User: The target is a rhodanese domain-containing protein from Bacteroidota.

Target sequence: MISTTFLSVKSQDNNSYDQLLQTYYKGTVELIKPAQLNHELETDSSIIILDTREKNEYKVSRLKNAIYAGYDNFNIKKFKNLPKDSKIVVYCSIGARSENIGEKLNSKGFNNVYNLYGGIFEWKNLGYPVYDSNSAETENVHVYSKEWGVWLEKGNKIYDK

Starting minibinder: DKDVMELFDEIEDILKENSEDSYPKLLKIFEKALKRLKEEDDDDDDDESEEKFRRLMKIFFQMLDQMKDSDEKAYKEFLEIFFKYFMKNI

Modelled complex:
Amino acid sequence: MISTTFLSVKSQDNNSYDQLLQTYYKGTVELIKPAQLNHELETDSSIIILDTREKNEYKVSRLKNAIYAGYDNFNIKKFKNLPKDSKIVVYCSIGARSENIGEKLNSKGFNNVYNLYGGIFEWKNLGYPVYDSNSAETENVHVYSKEWGVWLEKGNKIYDK
Amino acid sequence: DKDVMELFDEIEDILKENSEDSYPKLLKIFEKALKRLKEEDDDDDDDESEEKFRRLMKIFFQMLDQMKDSDEKAYKEFLEIFFKYFMKNI
Repeated sequence: MISTTFLSVKSQDNNSYDQLLQTYYKGTVELIKPAQLNHELETDSSIIILDTREKNEYKVSRLKNAIYAGYDNFNIKKFKNLPKDSKIVVYCSIGARSENIGEKLNSKGFNNVYNLYGGIFEWKNLGYPVYDSNSAETENVHVYSKEWGVWLEKGNKIYDK
Repeated sequence: DKDVMELFDEIEDILKENSEDSYPKLLKIFEKALKRLKEEDDDDDDDESEEKFRRLMKIFFQMLDQMKDSDEKAYKEFLEIFFKYFMKNI
């Protein structure tokens, strides 16, 4: 706990992660912050949350009621019957993949699409819950790789070799 | 045959010069450091990999701060090098 690792995490909290996100985000999809989404979910059960990660990441944990949408195999035809003004929130690890999926949704006429700022990493870092495949709350979050795990400040870091 | 930490040290020394004239050299050493980081990662434990990545991110932000408002071509090349080794779609 009293290692340089603790100080490094502390120094990266607000500025470093925000700067990283700014370099990754093209700015093409409206953003929604985790606190705002969490608040809206209390009163709006119609919000559609799409997990745009890979299946193995989704299997570890996801936001409550998140629908697996995928990234490489994303199939927009699965959503063809949704009203175009449906509120859709896309997310991934940090928000870069989900920005691309949001662009695809926008290009097909969806006009109420938001990208979760900072992805599931920021969601978990702010203390909001994630759920496993049995809908039980878990501390596990897939961090893609051990390097990228530095951005997850809370929970158990899970990655594939 | 410098390891990644020695390459990081060299980058930090060059960054202290705070000069656009050093950007071509800086970018060359940065890419070499990223290559070496990926090579060393296979043998590193989780603590070693995390320490090296944290130091890389410190260097990344220092380079970003120097280049962003100073030299648009160097800035773009800097990001292209980084994304070559750290996938843009995460």

Model: All structures and binding effects here are computed estimates, untested by experiment.

User: Quick sanity check on D46L with E50K in the binder: gain, loss, or wash?

Model: A large predicted loss. In the parent sequence, D46 hydrogen-bonds to target Y159 and E50 rests against target V150. Leucine cannot make that bond, and lysine reverses a charge. Either might matter, but the variant has no reliable pose to show which.

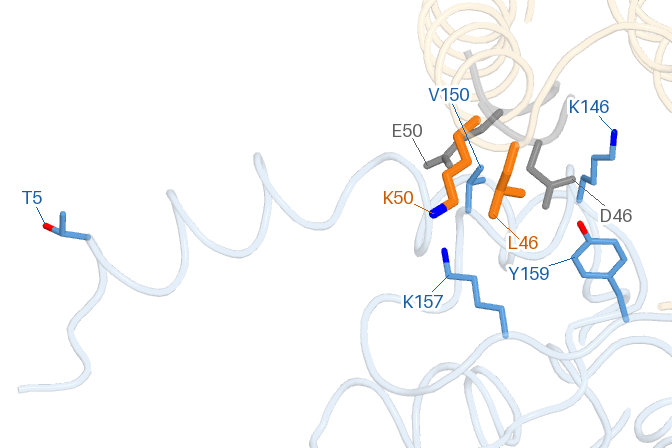
D46L and E50K near target K146, V150, K157 and Y159, with old side chains gray, new ones orange and target residues blue. These views use one predicted model apiece and draw its polar contacts as dashes; the text counts only contacts that most of the models share.

User: Would you keep the R54H and F61N variant or drop it?

Model: Drop it; predicted binding suffers. Both sit on binder helix 3, where R54 touches target V150 and F61 covers target S16, Q19, L20 and W151. The variant's placement is uncertain, but a small, polar asparagine probably suits that partly oily patch poorly.

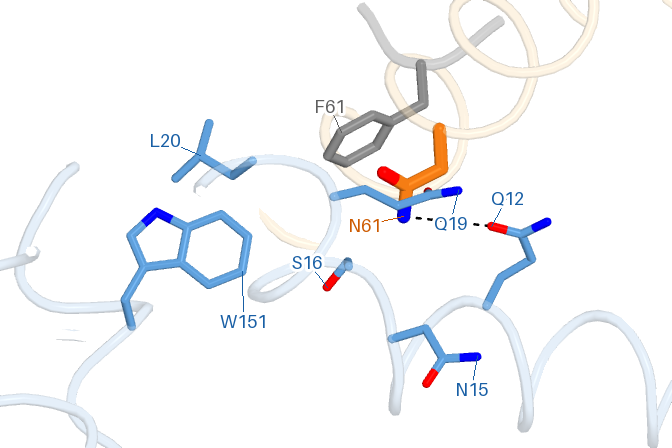
F61N beside target S16, Q19, L20 and W151.

User: Is it true that D44R with F86L would leave binding unaffected?

Model: No, predicted binding drops sharply. These binder loop residues make backbone hydrogen bonds, D44 to target K146 and F86 to target Y24, and F86 also lies against target W148. No dependable pose emerges. Backbone bonds can survive a swap, so the lost ring or reversed charge may be responsible.

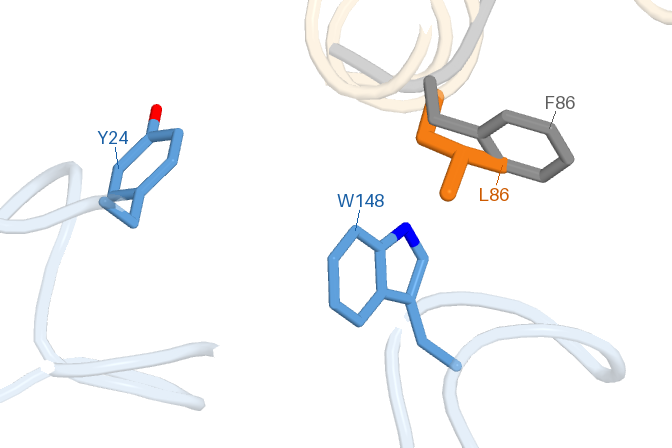
F86L with target Y24 and W148.

User: Thinking about E50K with F60L. Worth it?

Model: Probably not; binding is predicted to fall steeply, with no clear docking position. On helix 3, E50 meets target V150 and F60 meets target T23. Both variants containing E50K fare badly, which casts suspicion on the positive charge, though each includes another swap.

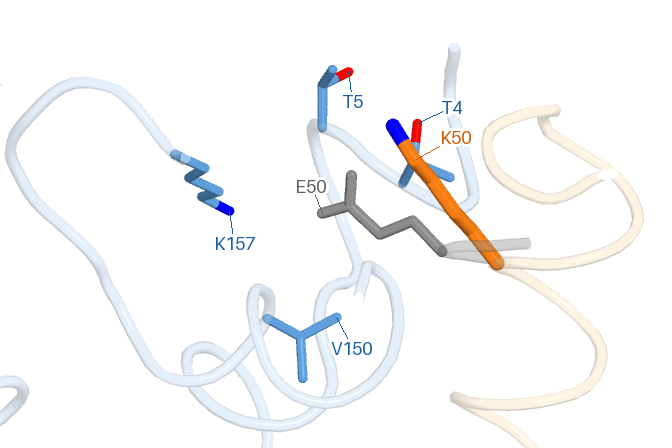
E50K near target V150 and K157.

User: I'm curious whether F82V with F83H holds the target more firmly than the parent sequence does.

Model: No, less firmly in the prediction. Both phenylalanines, on binder helix 4, press against target Y24. Valine is smaller and histidine more polar, so the pair may cover that tyrosine less well, although the new contacts are unresolved.

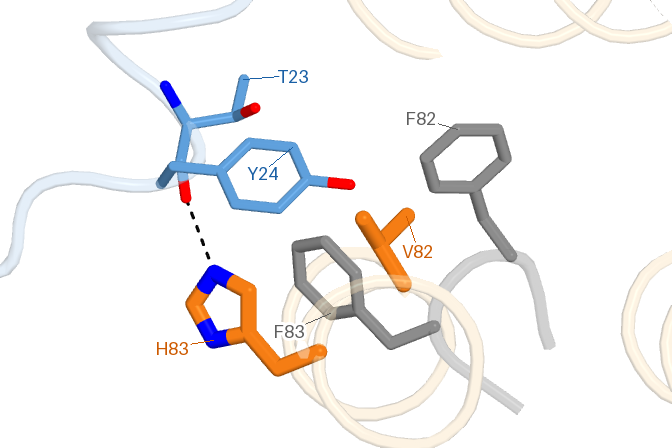
F82V and F83H beside target T23 and Y24.

User: Quick check on R54G alone: gain, loss, or wash?

Model: A predicted loss, attributable to this single swap. Glycine removes the side chain that leans on target V150 and tends to loosen helices. The pose is uncertain, but a long, helix-friendly residue seems useful here, which also fits the loss with R54H.

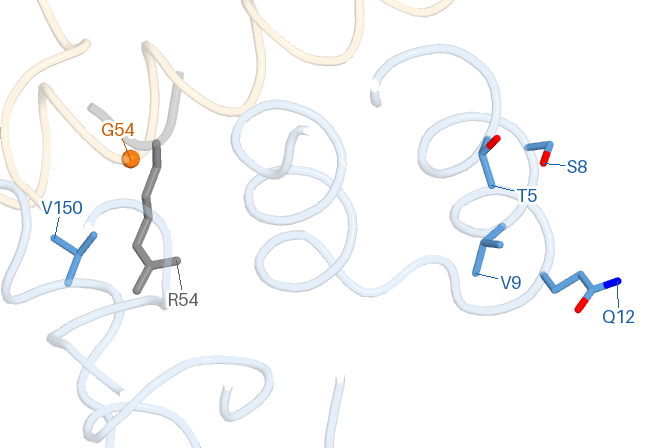
R54G near target V9, Q12 and V150.

User: Would you keep or drop M87V with I90W?

Model: Drop it; predicted binding suffers heavily. In the binder's tail, M87 touches target Y144 and bonds through its backbone to target Y24. I90 nestles among target Y24, I94, Y144 and W148, making backbone hydrogen bonds with target A96 and R97. Tryptophan may be too bulky there, though the model cannot place this variant reliably.

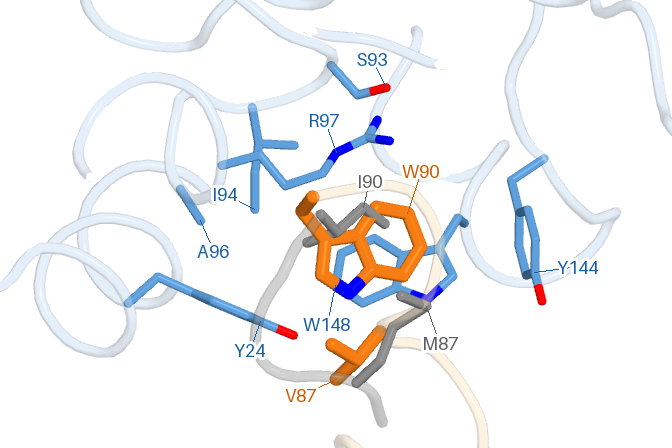
M87V and I90W among target Y24, I94, Y144 and W148.

User: Is it true that F53N with F83L makes no difference to binding?

Model: No, a large drop is predicted. F53 on helix 3 lies across target E147, V150 and W151, while F83 meets target Y24. Removing both rings plausibly costs nonpolar contact in separate patches, but there is no trustworthy pose to confirm it.

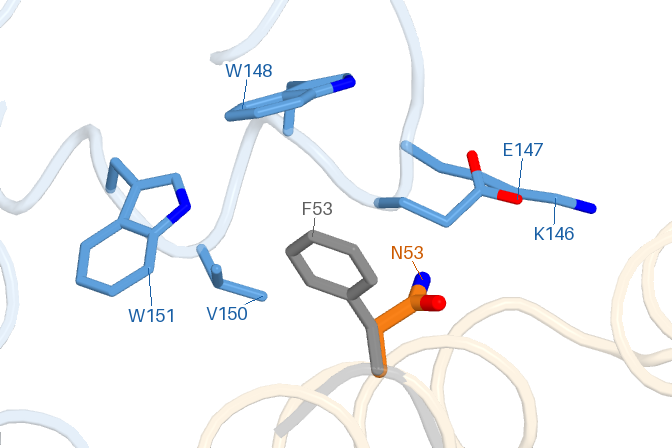
F53N near target E147, V150 and W151, with the variant laid onto the earlier design's pose.

User: Thinking about F83I with M87A. Worth it?

Model: Probably not; predicted binding falls. I83 keeps target Y24 and adds T23. A87 touches target W148, giving up methionine's contact with Y144 and its backbone bond to Y24. Elsewhere, binder L79 reaches target T23, but binder F53 leaves target W151 and binder F60 leaves T23. The new contacts apparently fail to compensate.

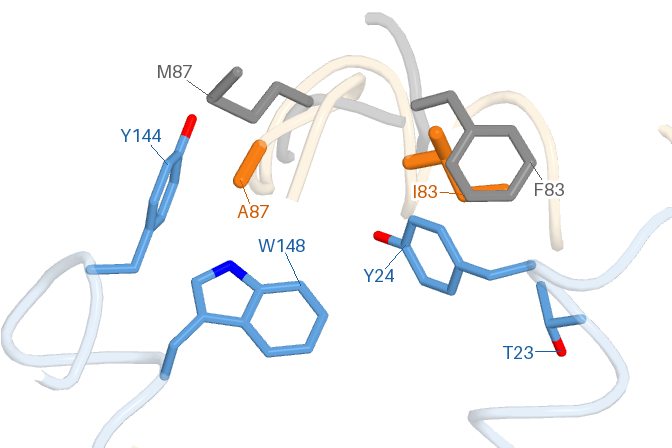
F83I and M87A with target T23, Y24, Y144 and W148.

User: I'm curious whether F61Q with F86Y grips more firmly than the parent sequence.

Model: No, less firmly by prediction, and the pose is unclear. Glutamine puts a polar group where F61 meets target L20 and W151, echoing F61N. Tyrosine keeps the ring that F86 sets against target W148 but adds a hydroxyl. Either added polarity could be costly.

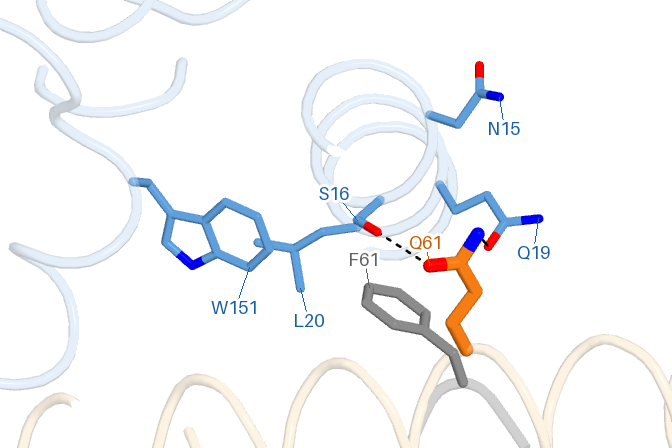
F61Q beside target S16, Q19, L20 and W151.

User: Sanity check on M57F: gain, loss, or wash?

Model: A predicted gain, and this variant becomes the parent sequence. On helix 3, methionine touches only target W151, whereas phenylalanine also reaches target L20 and V150. The broad ring probably fills this hydrophobic patch better. Binder D46 also gains a salt bridge to target K146, while binder D41 and D44 lose their backbone bonds to it.

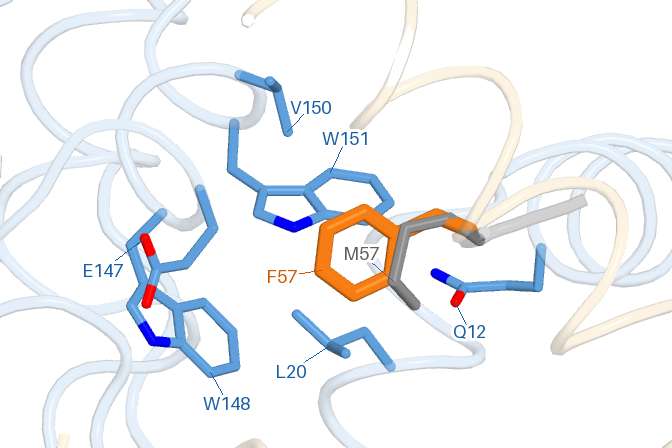
M57F among target L20, W148, V150 and W151.

User: Would you keep or drop F53M with I90Q?

Model: Drop it; predicted binding is far weaker. Position 53 trades target K146 for V150 while keeping E147. The change at 90 is more drastic: glutamine retains only target Y144, losing Y24, S93, I94, W148 and the backbone bonds to A96 and R97. That suggests the pocket prefers a nonpolar residue, though F53M may contribute.

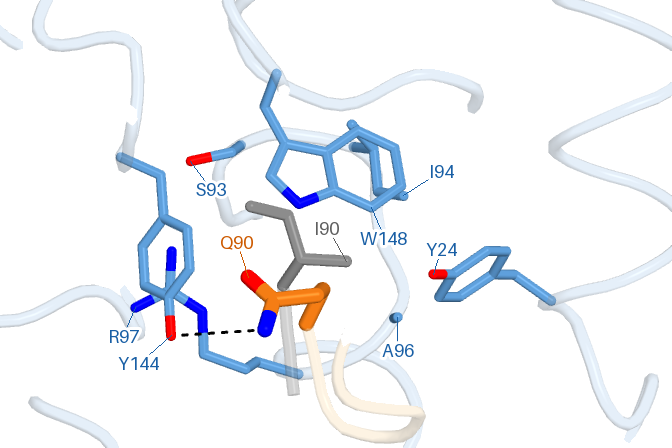
I90Q with target Y24, I94, A96, R97, Y144 and W148.

User: Is it true that D46Q with M87P leaves binding unaffected?

Model: No, predicted binding rises greatly, and both swaps join the parent sequence. At 46, the salt bridge to target K146 gives way to glutamine resting on target Y159, and binder D41 and D44 regain their backbone bonds to K146. M87 by now only grazes target Y24 and W148, and proline just brushes Y24. Proline might stiffen the tail, but the contacts don't explain so large a gain.

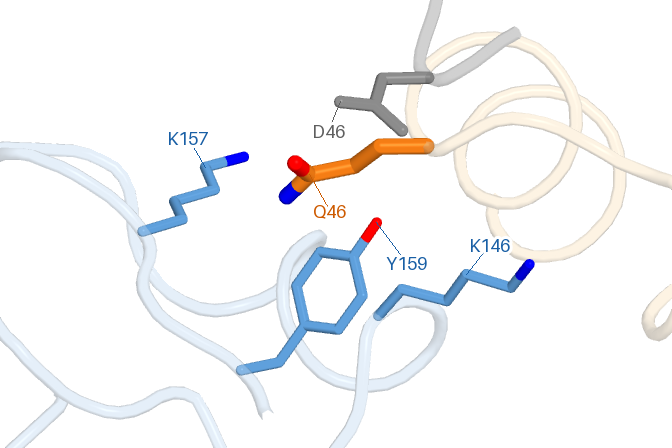
D46Q near target K146, K157 and Y159.

User: Thinking about I14L with F61L. Worth it?

Model: Probably, yes. A gain is predicted, and both carry forward. Position 14 on helix 1 makes no lasting target contact with either residue. L61 keeps target S16 and Q19 but releases L20 and W151, while neighboring binder F60 picks up target L20 and T23. The restored bonds to target K146 disappear, as does Q46's packing on target Y159. Unlike asparagine or glutamine, leucine stays nonpolar and may let the helix settle differently, but I14L could share the credit.

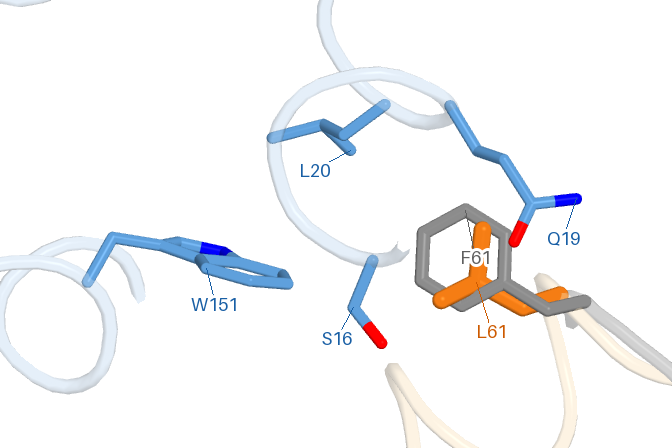
F61L beside target S16, Q19, L20 and W151.

User: I'm curious whether N89D with I90V binds more firmly than the parent sequence.

Model: No, about as firmly in the prediction, so the parent sequence stays. D89 keeps the hydrogen bonds to target Y144 but loses the backbone bond to target R97. V90 gives up target Y24 and S93 yet retains I94, Y144, W148 and the backbone bonds to A96 and R97. A smaller branched, nonpolar residue seems to preserve the essentials.

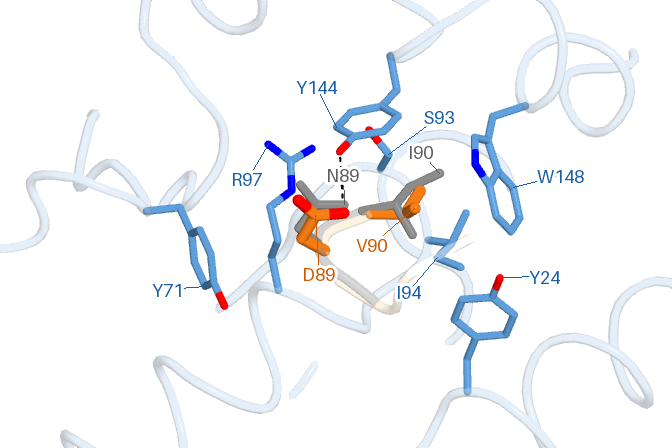
N89D and I90V near target Y24, I94, R97, Y144 and W148.

User: Quick check on F57P with N89H: gain, loss, or wash?

Model: A predicted loss, and neither is kept. F57 spans target L20, W148, V150 and W151, but proline holds only W151 and may distort helix 3. H89 touches target Y71 and, of asparagine's hydrogen bonds, keeps just the backbone one to target Y144. The binder shifts, breaking the salt bridge between its E50 and target K157.

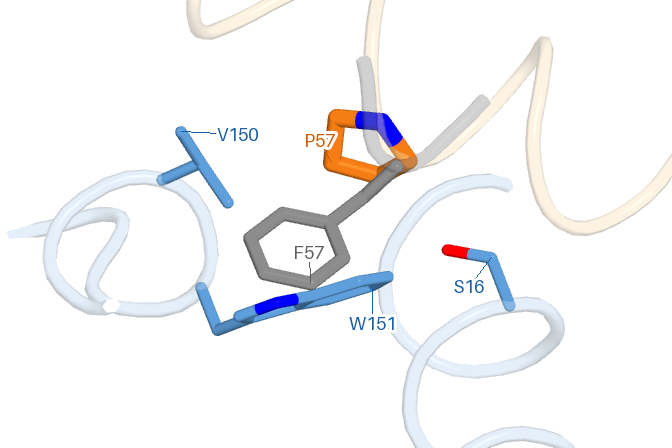
F57P near target S16, V150 and W151, with the old binder laid onto the new pose.

User: Which design comes out best overall?

Model: The one carrying I14L, D46Q, M57F, F61L and M87P. It is predicted to bind far better than the start, with a confidently modeled interface.

Final sequence: DKDVMELFDEIEDLLKENSEDSYPKLLKIFEKALKRLKEEDDDDDQDESEEKFRRLFKIFLQMLDQMKDSDEKAYKEFLEIFFKYFPKNI

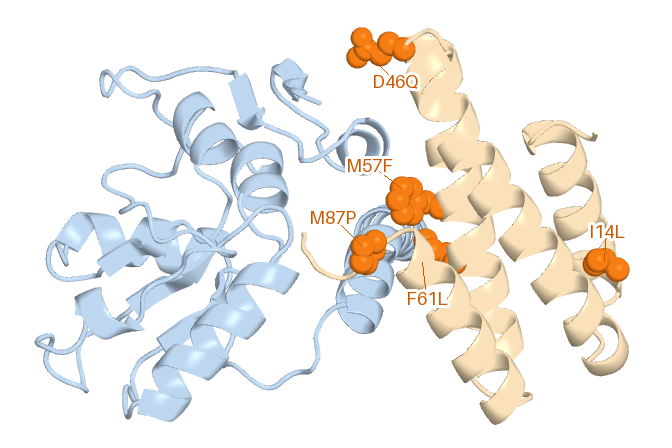
The final complex, with the target pale blue, the binder pale orange and side chains that differ from the start as orange spheres.

User: What does this target want from a binder?

Model: The predictions favor a largely nonpolar face on helix 3. The clearest evidence is for phenylalanine at binder position 57, covering target L20, W148, V150 and W151, and for retaining R54 against target V150. Binder F53 and F60 flank this patch, and a nonpolar residue such as leucine suits 61.

They also favor keeping binder F82, F83 and F86 around target Y24, with isoleucine or valine at 90 tucked against target I94, Y144 and W148. At the edges of the final model, binder Q46 hydrogen-bonds to target Y159, and binder E50 and K38 form salt bridges with target K157 and E147, respectively. That makes an acid the natural choice at 50. Proline at 87 is favored in combination with Q46.

The predictions argue against glycine at 54 and, less certainly because those swaps come in pairs, against lysine at 50, proline at 57, polar residues at 53 or 61, and bulky or polar residues at 90.